User: A glutamate on one helix of my target, a GAF domain-containing protein from Pseudomonadota, sits among largely nonpolar neighbours. How does this nanobody meet it?

Target sequence: MSQKSGAKFYVSDNSDDCESVAAQAWSSNQAIIVDNLPLINANQKRSRDISTYATKTYCAKEMVEKYVNDSRPLPRSIAAIPVMVKGEIWGVVVLDSRSPNGVTSESVIHYELTVALIGQLLEKAK

Starting nanobody: QVQLVESGGGLVQVGGSLRLSCVVSGSVPSINIMGWYRQAPGKRREMVADIGFYGVTNYAGSVKGRFTISRDNAKKTSYLQMNNVKPEDTGVYYCRLYGLGDYWGQGTQVTVSS

Folding the sequences together gives this model.
Amino acid sequence: MSQKSGAKFYVSDNSDDCESVAAQAWSSNQAIIVDNLPLINANQKRSRDISTYATKTYCAKEMVEKYVNDSRPLPRSIAAIPVMVKGEIWGVVVLDSRSPNGVTSESVIHYELTVALIGQLLEKAK
Amino acid sequence: QVQLVESGGGLVQVGGSLRLSCVVSGSVPSINIMGWYRQAPGKRREMVADIGFYGVTNYAGSVKGRFTISRDNAKKTSYLQMNNVKPEDTGVYYCRLYGLGDYWGQGTQVTVSS
């Protein structure tokens, strides 16, 4: 985890964490939104759906399989929004939903505005 | 005072391409959403595309895959790349900057002809 600027959220590139959407947002300095992810759980775990999920979330297939086997709930929509302070990435806000359309570009654009304003406030608080 | 000035409108043939630009001048909130809206005669103004400060984009279903919105924060400019245009795309295109404030340009005419 980065110690930079007291980040509220952070990104792990560790293959044991399926936080690769957040890592993508961190490395690109751009918001990343993935929706309509396949439904995967203990009762519905087709290999093709697992491969699709892994590809869309920038995650190793083996890690998705591990989460299914550990009975971890898998979201069906995810957004990661960078928090920028003084032109540098400070952290990443992650939103997710079990609904395939629970987190969408239409809803996230307003969260992006809020996150950007928070970044400006953090600049002034120093 | 705040001005949003659209450019790049005009006549384009069906299936062709056109790029609209919107330059913002004056003192506006630095954190904002930029958008493009359009209005055909006798119809209400409708959203075409929005782009957030950090690049989140939204598109009307009728333009997805054909139009691309982008922005350059340093130049206070948004762009609408219109590809594979259709007669339904004809109308006046307005630039919008909103979030903490709400500002509109005067519009630029786009006419799609066969």

Advisor: Every structure and outcome here is computed, and none is measured. Numbering runs sequentially along each chain, without an antibody scheme.

That glutamate is the target's Glu112, which hydrogen bonds to the binder's CDR2 backbone from Phe53 through Val56. The binder's Thr57 and Asn58 reach the target's Ser105, while CDR1 and CDR3 meet the helical surface running from Ile109 to Gln120. Each trial is compared with the parent, meaning the best design so far.

User: What happens with I31L in CDR1 and G52R in CDR2?

Advisor: The pair ranks worse. In the parent, the binder's Ile31 rests against the target's Ala116, Leu117 and Gln120, and Gly52 just grazes Ile109 and Glu112. The variant cannot be placed reliably. Arginine may be too large for the glycine's space, but the mutations are not tested separately.

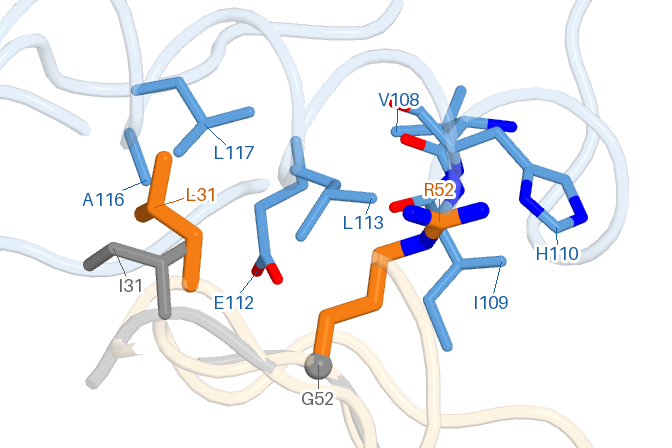
I31L and G52R are overlaid on the parent's pose near target Ile109, Glu112 and Ala116, with old side chains gray, new ones orange and target residues blue. The close-ups each come from a single predicted structure, whose polar contacts are dashed; some don't hold up in repeat predictions, and the text doesn't count them.

User: And D50V with G99E?

Advisor: These are expected to hurt. The binder's Asp50, in CDR2, only brushes the target's Ile109, as Gly99 in CDR3 does Leu113. The variant has no dependable binding mode. A new charge beside leucine could be unfavorable, though such faint contacts explain little.

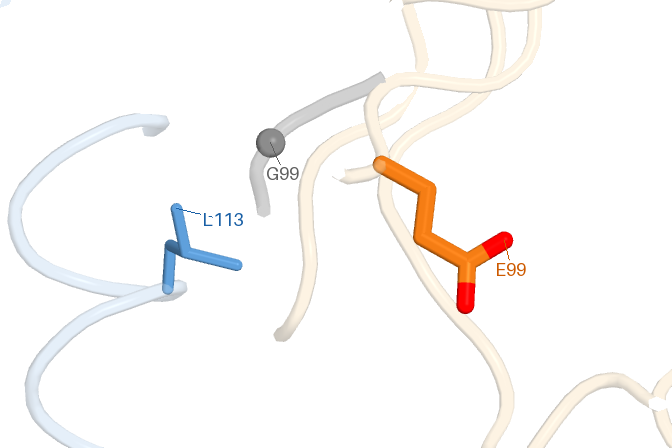
G99E is overlaid on the parent's pose beside target Leu113.

User: What about F53R in CDR2?

Advisor: It underperforms in silico. The binder's Phe53 bonds to the target's Glu112 through its backbone, which arginine could also do, yet the model no longer settles on a pose. An opposite charge near the glutamate is apparently not enough.

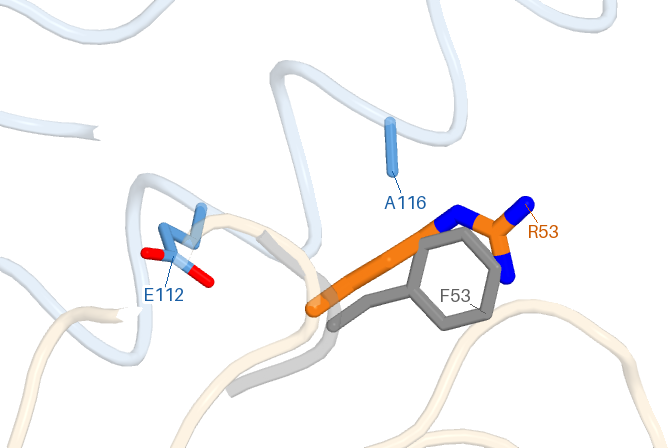
F53R is shown with target Glu112 and Ala116.

User: How do S30I and N58S fare?

Advisor: Together they rank worse. The binder's Ser30, in CDR1, hydrogen bonds to the target's Gln120, and Asn58, in CDR2, to the backbone of Ser105 and Glu106. Isoleucine has no hydroxyl and serine has less reach than asparagine, but the variant's placement is too uncertain to show which matters.

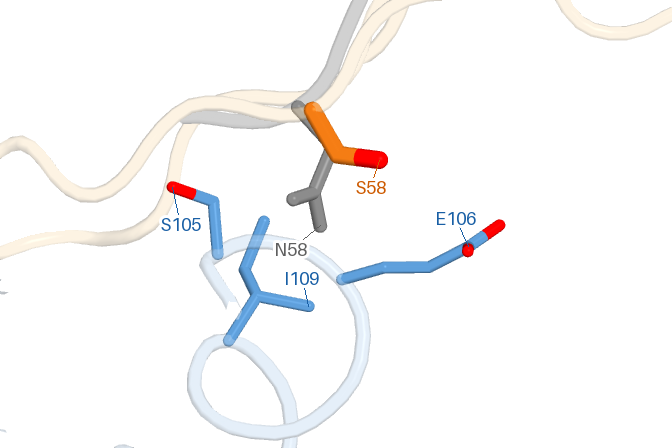
N58S is shown with target Ser105, Glu106 and Ile109.

User: Suppose the trial combines V56I, T57A and L100I.

Advisor: That set is expected to hurt. The binder's Val56 nestles among the target's Ile33, Ser105, Val108, Ile109 and Glu112. Thr57 makes a backbone bond to Ser105, and Leu100 in CDR3 leans on Leu117. No convincing pose emerges. Valine's space may be too snug for isoleucine, although any of the mutations could be responsible.

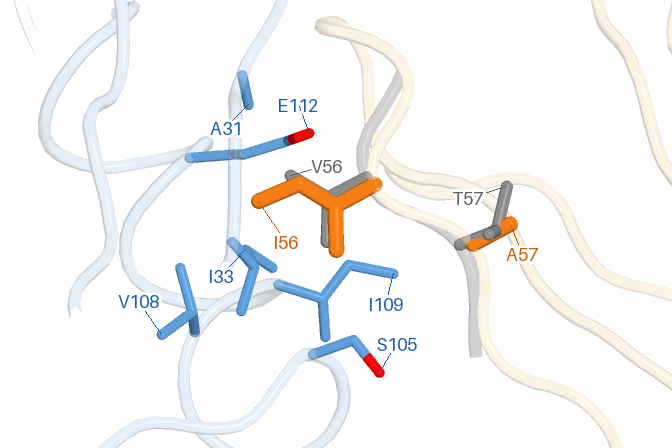
V56I and T57A are shown with target Ile33, Ser105, Val108 and Ile109.

User: What does L100Y do?

Advisor: It outperforms the parent in silico. Where the binder's leucine touched the target's Leu117, Tyr100 lies against Leu113 and hydrogen bonds to its backbone. The binder's Phe53 also gains contact with Ala116. Tyrosine probably suits this spot by combining a nonpolar ring with a polar tip. L100Y is carried forward.

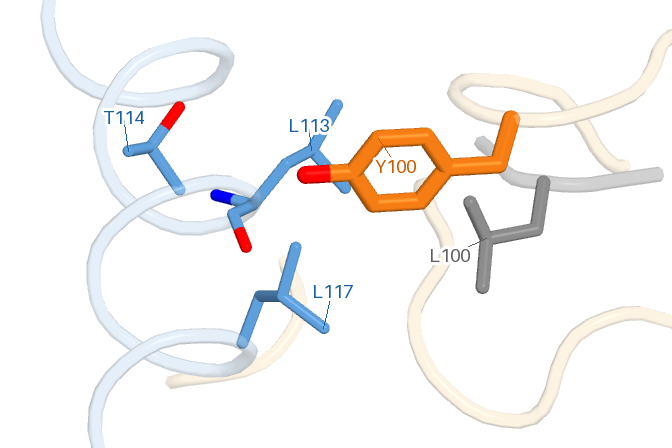
L100Y is shown with target Leu113, Thr114 and Leu117.

User: With that parent, how about T57F?

Advisor: It ranks far worse. The binder's Thr57 only skims the target's Ser105 in this parent, whereas Phe57 makes a backbone bond to it, and Tyr54 gains one to the target's Ala31. However, the binder's Ile31 loses Leu113, Leu117 and Gln120. That suggests a shift in seating, but the contacts do not explain so large a drop.

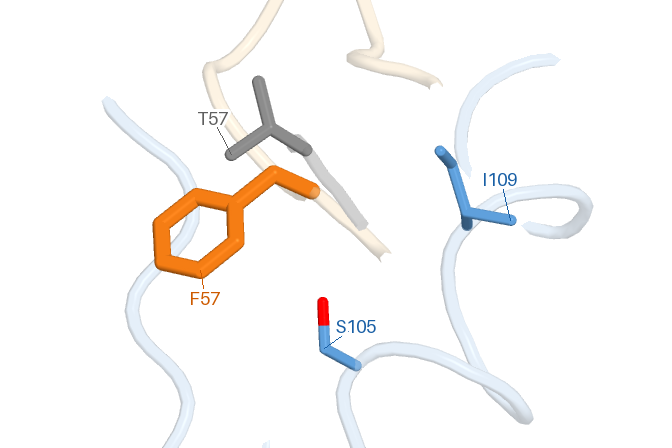
T57F is shown with target Ser105 and Ile109.

User: And G52L on its own?

Advisor: It is expected to hurt badly. The binder's Gly52 sits in light contact with the target's Ile109 and Glu112, and with leucine the complex is no longer modelled reliably. Together with the earlier arginine variant, this suggests there is little room for a side chain.

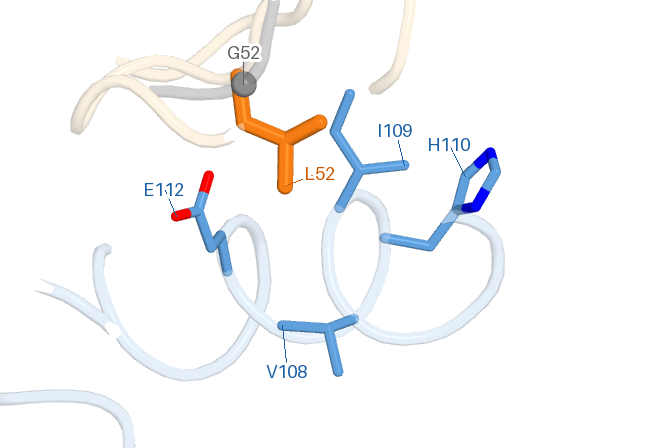
G52L is overlaid on the parent's pose near target Val108, Ile109 and Glu112.

User: What comes of I31L, N58A and Y100I?

Advisor: The trio underperforms by a wide margin in silico. The binder's Ile31 fits against the target's helix from Leu113 to Gln120, Asn58 bonds to Ser105 and Glu106, and Tyr100 bonds to the Leu113 backbone. The replacements at 58 and 100 cannot make those side-chain bonds. With no trustworthy pose, the cost cannot be divided among the mutations.

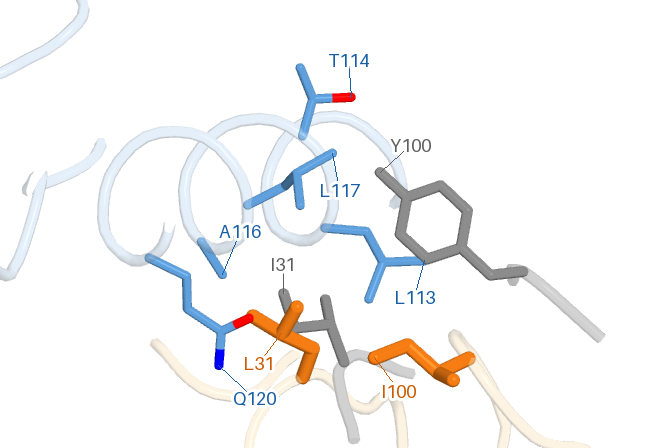
I31L and Y100I are shown with target Leu113, Ala116, Leu117 and Gln120.

User: How about I33F with F53L?

Advisor: They rank much worse. The binder's Ile33, in CDR1, sits against the target's Ile109, His110 and Leu113, while Phe53 covers Ala116 and bonds to Glu112. The variant's position is unresolved. Crowding at 33, loss of the ring at 53, or both could account for that.

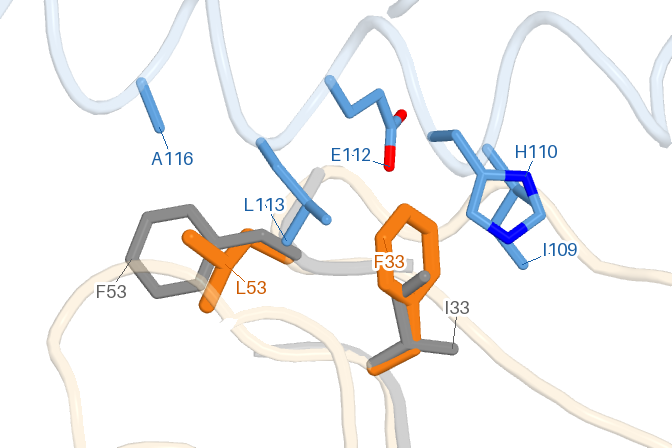
I33F and F53L are overlaid on the parent's pose near target Ile109, Leu113 and Ala116.

User: What about D50E, T57S and N58K, all in CDR2?

Advisor: This combination is expected to hurt. The binder's Glu50 only grazes the target's Ile109 and His110, and Ser57 makes a backbone bond to Ser105. Lys58 touches Glu106 and Ile109, giving up asparagine's hydrogen bonds without forming a salt bridge. Elsewhere, the binder's Tyr54 bonds to the target's Ala31 and Tyr98 to His110, while the binder's Ile31 loses Leu113, Leu117 and Gln120. No single cause stands out.

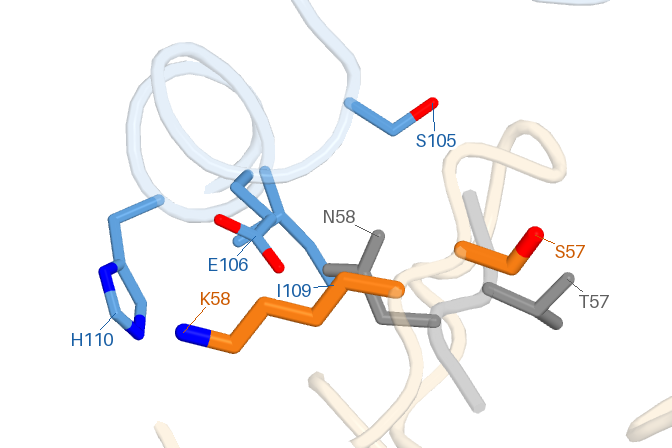
N58K and T57S are shown with target Ser105, Glu106 and Ile109.

User: What does Y54F do in CDR2?

Advisor: It ranks about the same, so the parent stays. The binder's Tyr54 contacts the target's Ile81, Met84, Glu112 and Ala116. Phenylalanine leaves Ala116, adds Gln30, Ala31 and Pro82, and bonds backbone to backbone with Ala31. The binder's Ile31 again loses Leu113, Leu117 and Gln120. The hydroxyl seems dispensable, with gains and losses roughly balancing.

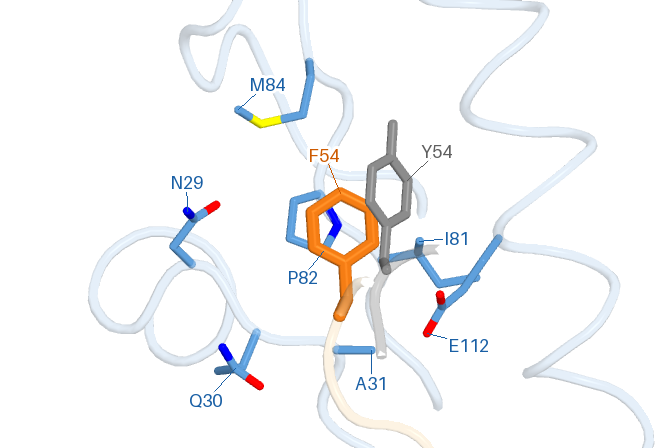
Y54F is shown with target Ala31, Ile81, Pro82 and Met84.

User: And Y54R?

Advisor: It underperforms severely in silico. The binder's ring at 54 lies against the target's nonpolar Ile81 and Met84, and with arginine no stable placement is predicted. The pocket probably prefers an aromatic face to a flexible, charged chain, even with Glu112 close by.

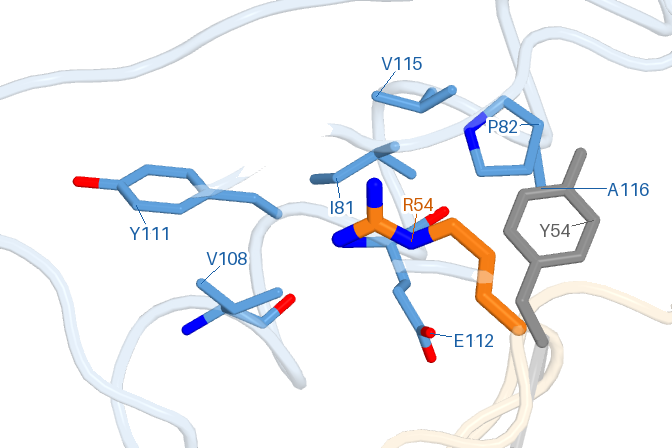
Y54R is overlaid on the parent's pose near target Ile81, Pro82 and Glu112.

User: How do M34I and Y100I fare?

Advisor: They rank far worse, and the pose is uncertain. The binder's Met34, in CDR1, has no steady target contact, so any effect there is probably indirect. Isoleucine at 100 cannot reproduce tyrosine's bond to the target's Leu113 backbone. Every variant with Ile100 so far has underperformed, but always alongside other mutations.

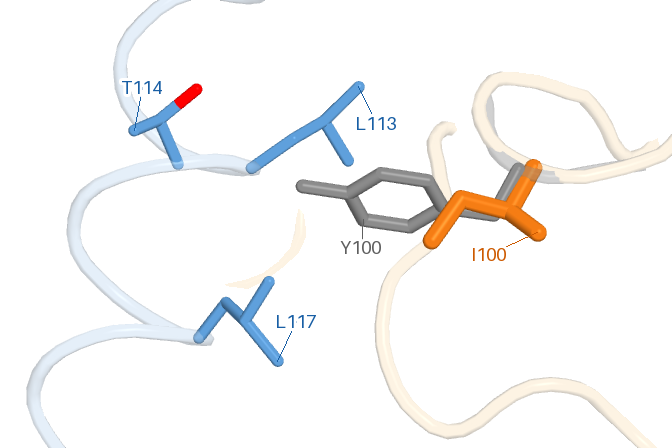
Y100I is overlaid on the parent's pose near target Leu113 and Leu117.

User: What if Y54R is paired with N58D?

Advisor: The pair is expected to hurt greatly, and the model gives it no clear pose. The binder loses its ring beside the target's Met84, and aspartate cannot donate the hydrogen bonds that Asn58 offers the backbone of Ser105 and Glu106. Y54R alone already ranks far worse, so aspartate's share is unknown.

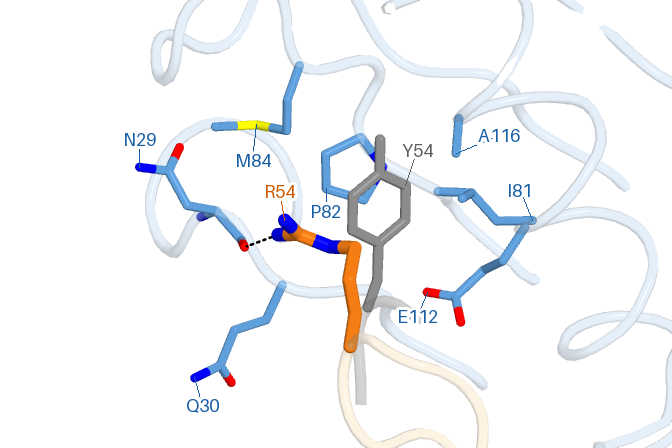
Y54R is shown with target Ile81, Met84 and Glu112.

User: What about S30I with Y54W?

Advisor: This variant ranks better. The binder's Trp54 keeps the target's Met84 and Glu112, trades Ile81 and Ala116 for Asn29, Gln30, Ala31, Pro82 and Ile89, and bonds backbone to backbone with Ala31. The binder's Ser30 hardly reached Gln120, whereas Ile30 meets Met84, as does Phe53. The binder's Ile31 gives up Leu113, Leu117 and Gln120.

The larger ring plausibly fills the space between the target's loop and strands, with nonpolar neighbours closing around the methionine. Neither mutation is isolated, and both are carried forward.

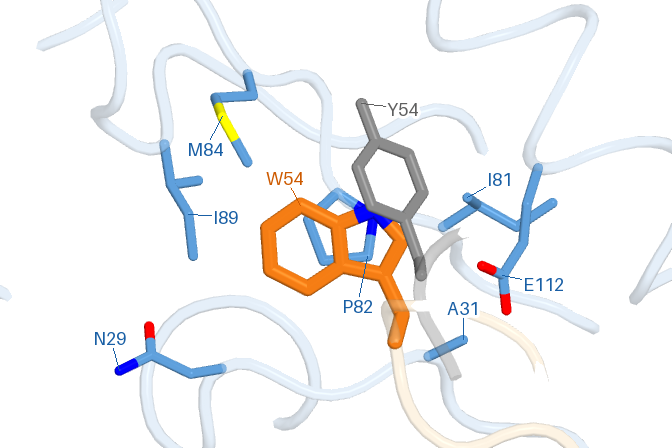
Y54W is shown with target Asn29, Ala31, Pro82, Met84 and Ile89.

User: From there, what do F53L, W54G and Y100G do?

Advisor: They underperform heavily in silico. The binder loses the rings that meet the target's Met84, its loop around Ala31, and Leu113 and Leu117. The variant cannot be positioned with confidence. So much lost surface, plus the flexibility of glycine, is a likely explanation.

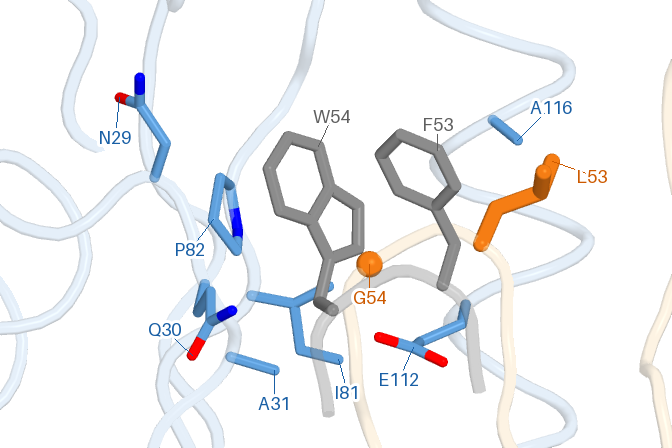
W54G and F53L are shown with target Ala31, Pro82, Glu112 and Ala116.

User: And Y100Q alone?

Advisor: It is expected to hurt. The binder's Tyr100 bonds to the target's Leu113 backbone and lies against Leu113 and Leu117, whereas Gln100 only brushes Gln120. The binder's Ile30 also loses Met84, and Asn58 no longer rests against Ser105. In this setting, glutamine appears to give up the ring's contacts for little return.

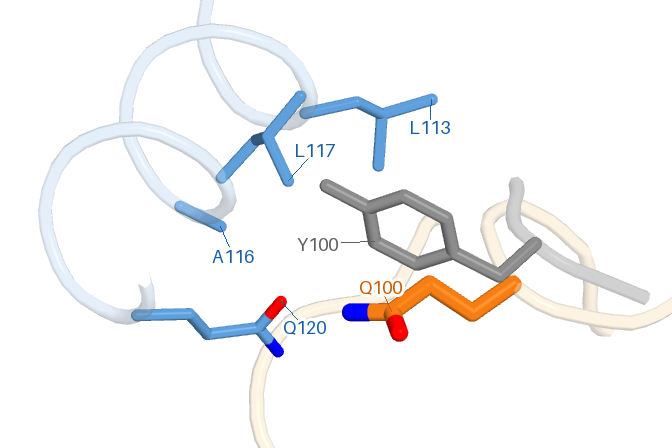
Y100Q is shown with target Leu113, Leu117 and Gln120.

User: What happens with T57F, N58A and Y100Q together?

Advisor: They outperform the parent in silico and are carried forward. The binder's Phe57 keeps the backbone bond to the target's Ser105 and adds close contact with it. Ala58 trades asparagine's hydrogen bonds for contact with Glu106 and Ile109, and Gln100 leaves Leu113 and Leu117 to hydrogen bond with Gln120. The binder's Ile33 also gains His110, Val56 gains Val108, and Gly55 makes a backbone bond to Glu112.

T57F alone ranks far worse on an earlier parent, and Y100Q alone ranks worse on this one, so their value depends on context. Perhaps the small alanine lets CDR2 settle differently, but no trial isolates it.

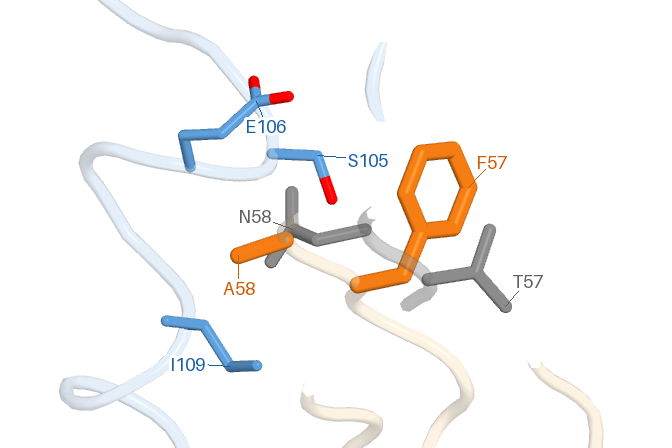
N58A and T57F are shown with target Ser105, Glu106 and Ile109.

User: Which design is best overall?

Advisor: That last one, carrying S30I, Y54W, T57F, N58A and L100Q relative to the start. It ranks far better than the starting nanobody, and its interface is predicted with confidence.

Final nanobody: QVQLVESGGGLVQVGGSLRLSCVVSGSVPIINIMGWYRQAPGKRREMVADIGFWGVFAYAGSVKGRFTISRDNAKKTSYLQMNNVKPEDTGVYYCRLYGQGDYWGQGTQVTVSS

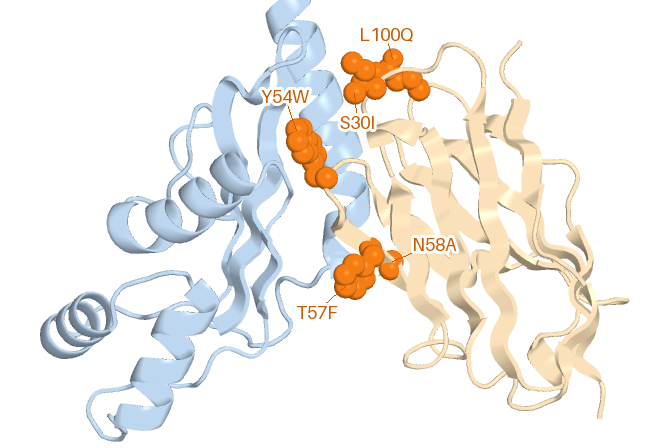
The whole final complex shows the target in pale blue, the binder in pale orange and the side chains that differ from the start as orange spheres.

User: So what does this target want from a binder?

Advisor: The predictions favor a CDR2 backbone that hydrogen bonds to the target's Glu112 from positions 53 to 56, with glycine at 52 apparently leaving it room. Binder position 54 favors an aromatic ring, with tryptophan reaching the target's Ala31, Pro82, Met84 and Ile89. Nonpolar Ile30, Ile31 and Phe53 on the binder gather around Met84, while the binder's Ile33 and Val56 cover the helix around Ile109.

At the edges, the best design sets Phe57 and Ala58 against the target's Ser105, Glu106 and Ile109, and pairs the binder's Lys64 with Glu106 in a salt bridge and Tyr98 with His110 in a hydrogen bond. Position 100 favors a side chain that can hydrogen bond: tyrosine to the Leu113 backbone, or glutamine to Gln120 when Phe57 and Ala58 accompany it.

The predictions argue against bulk at binder position 52, arginine at 53 or 54, and stripping the aromatic rings from CDR2. They also warn against introducing Phe57 or Gln100 singly, since each ranks better only as part of a combination.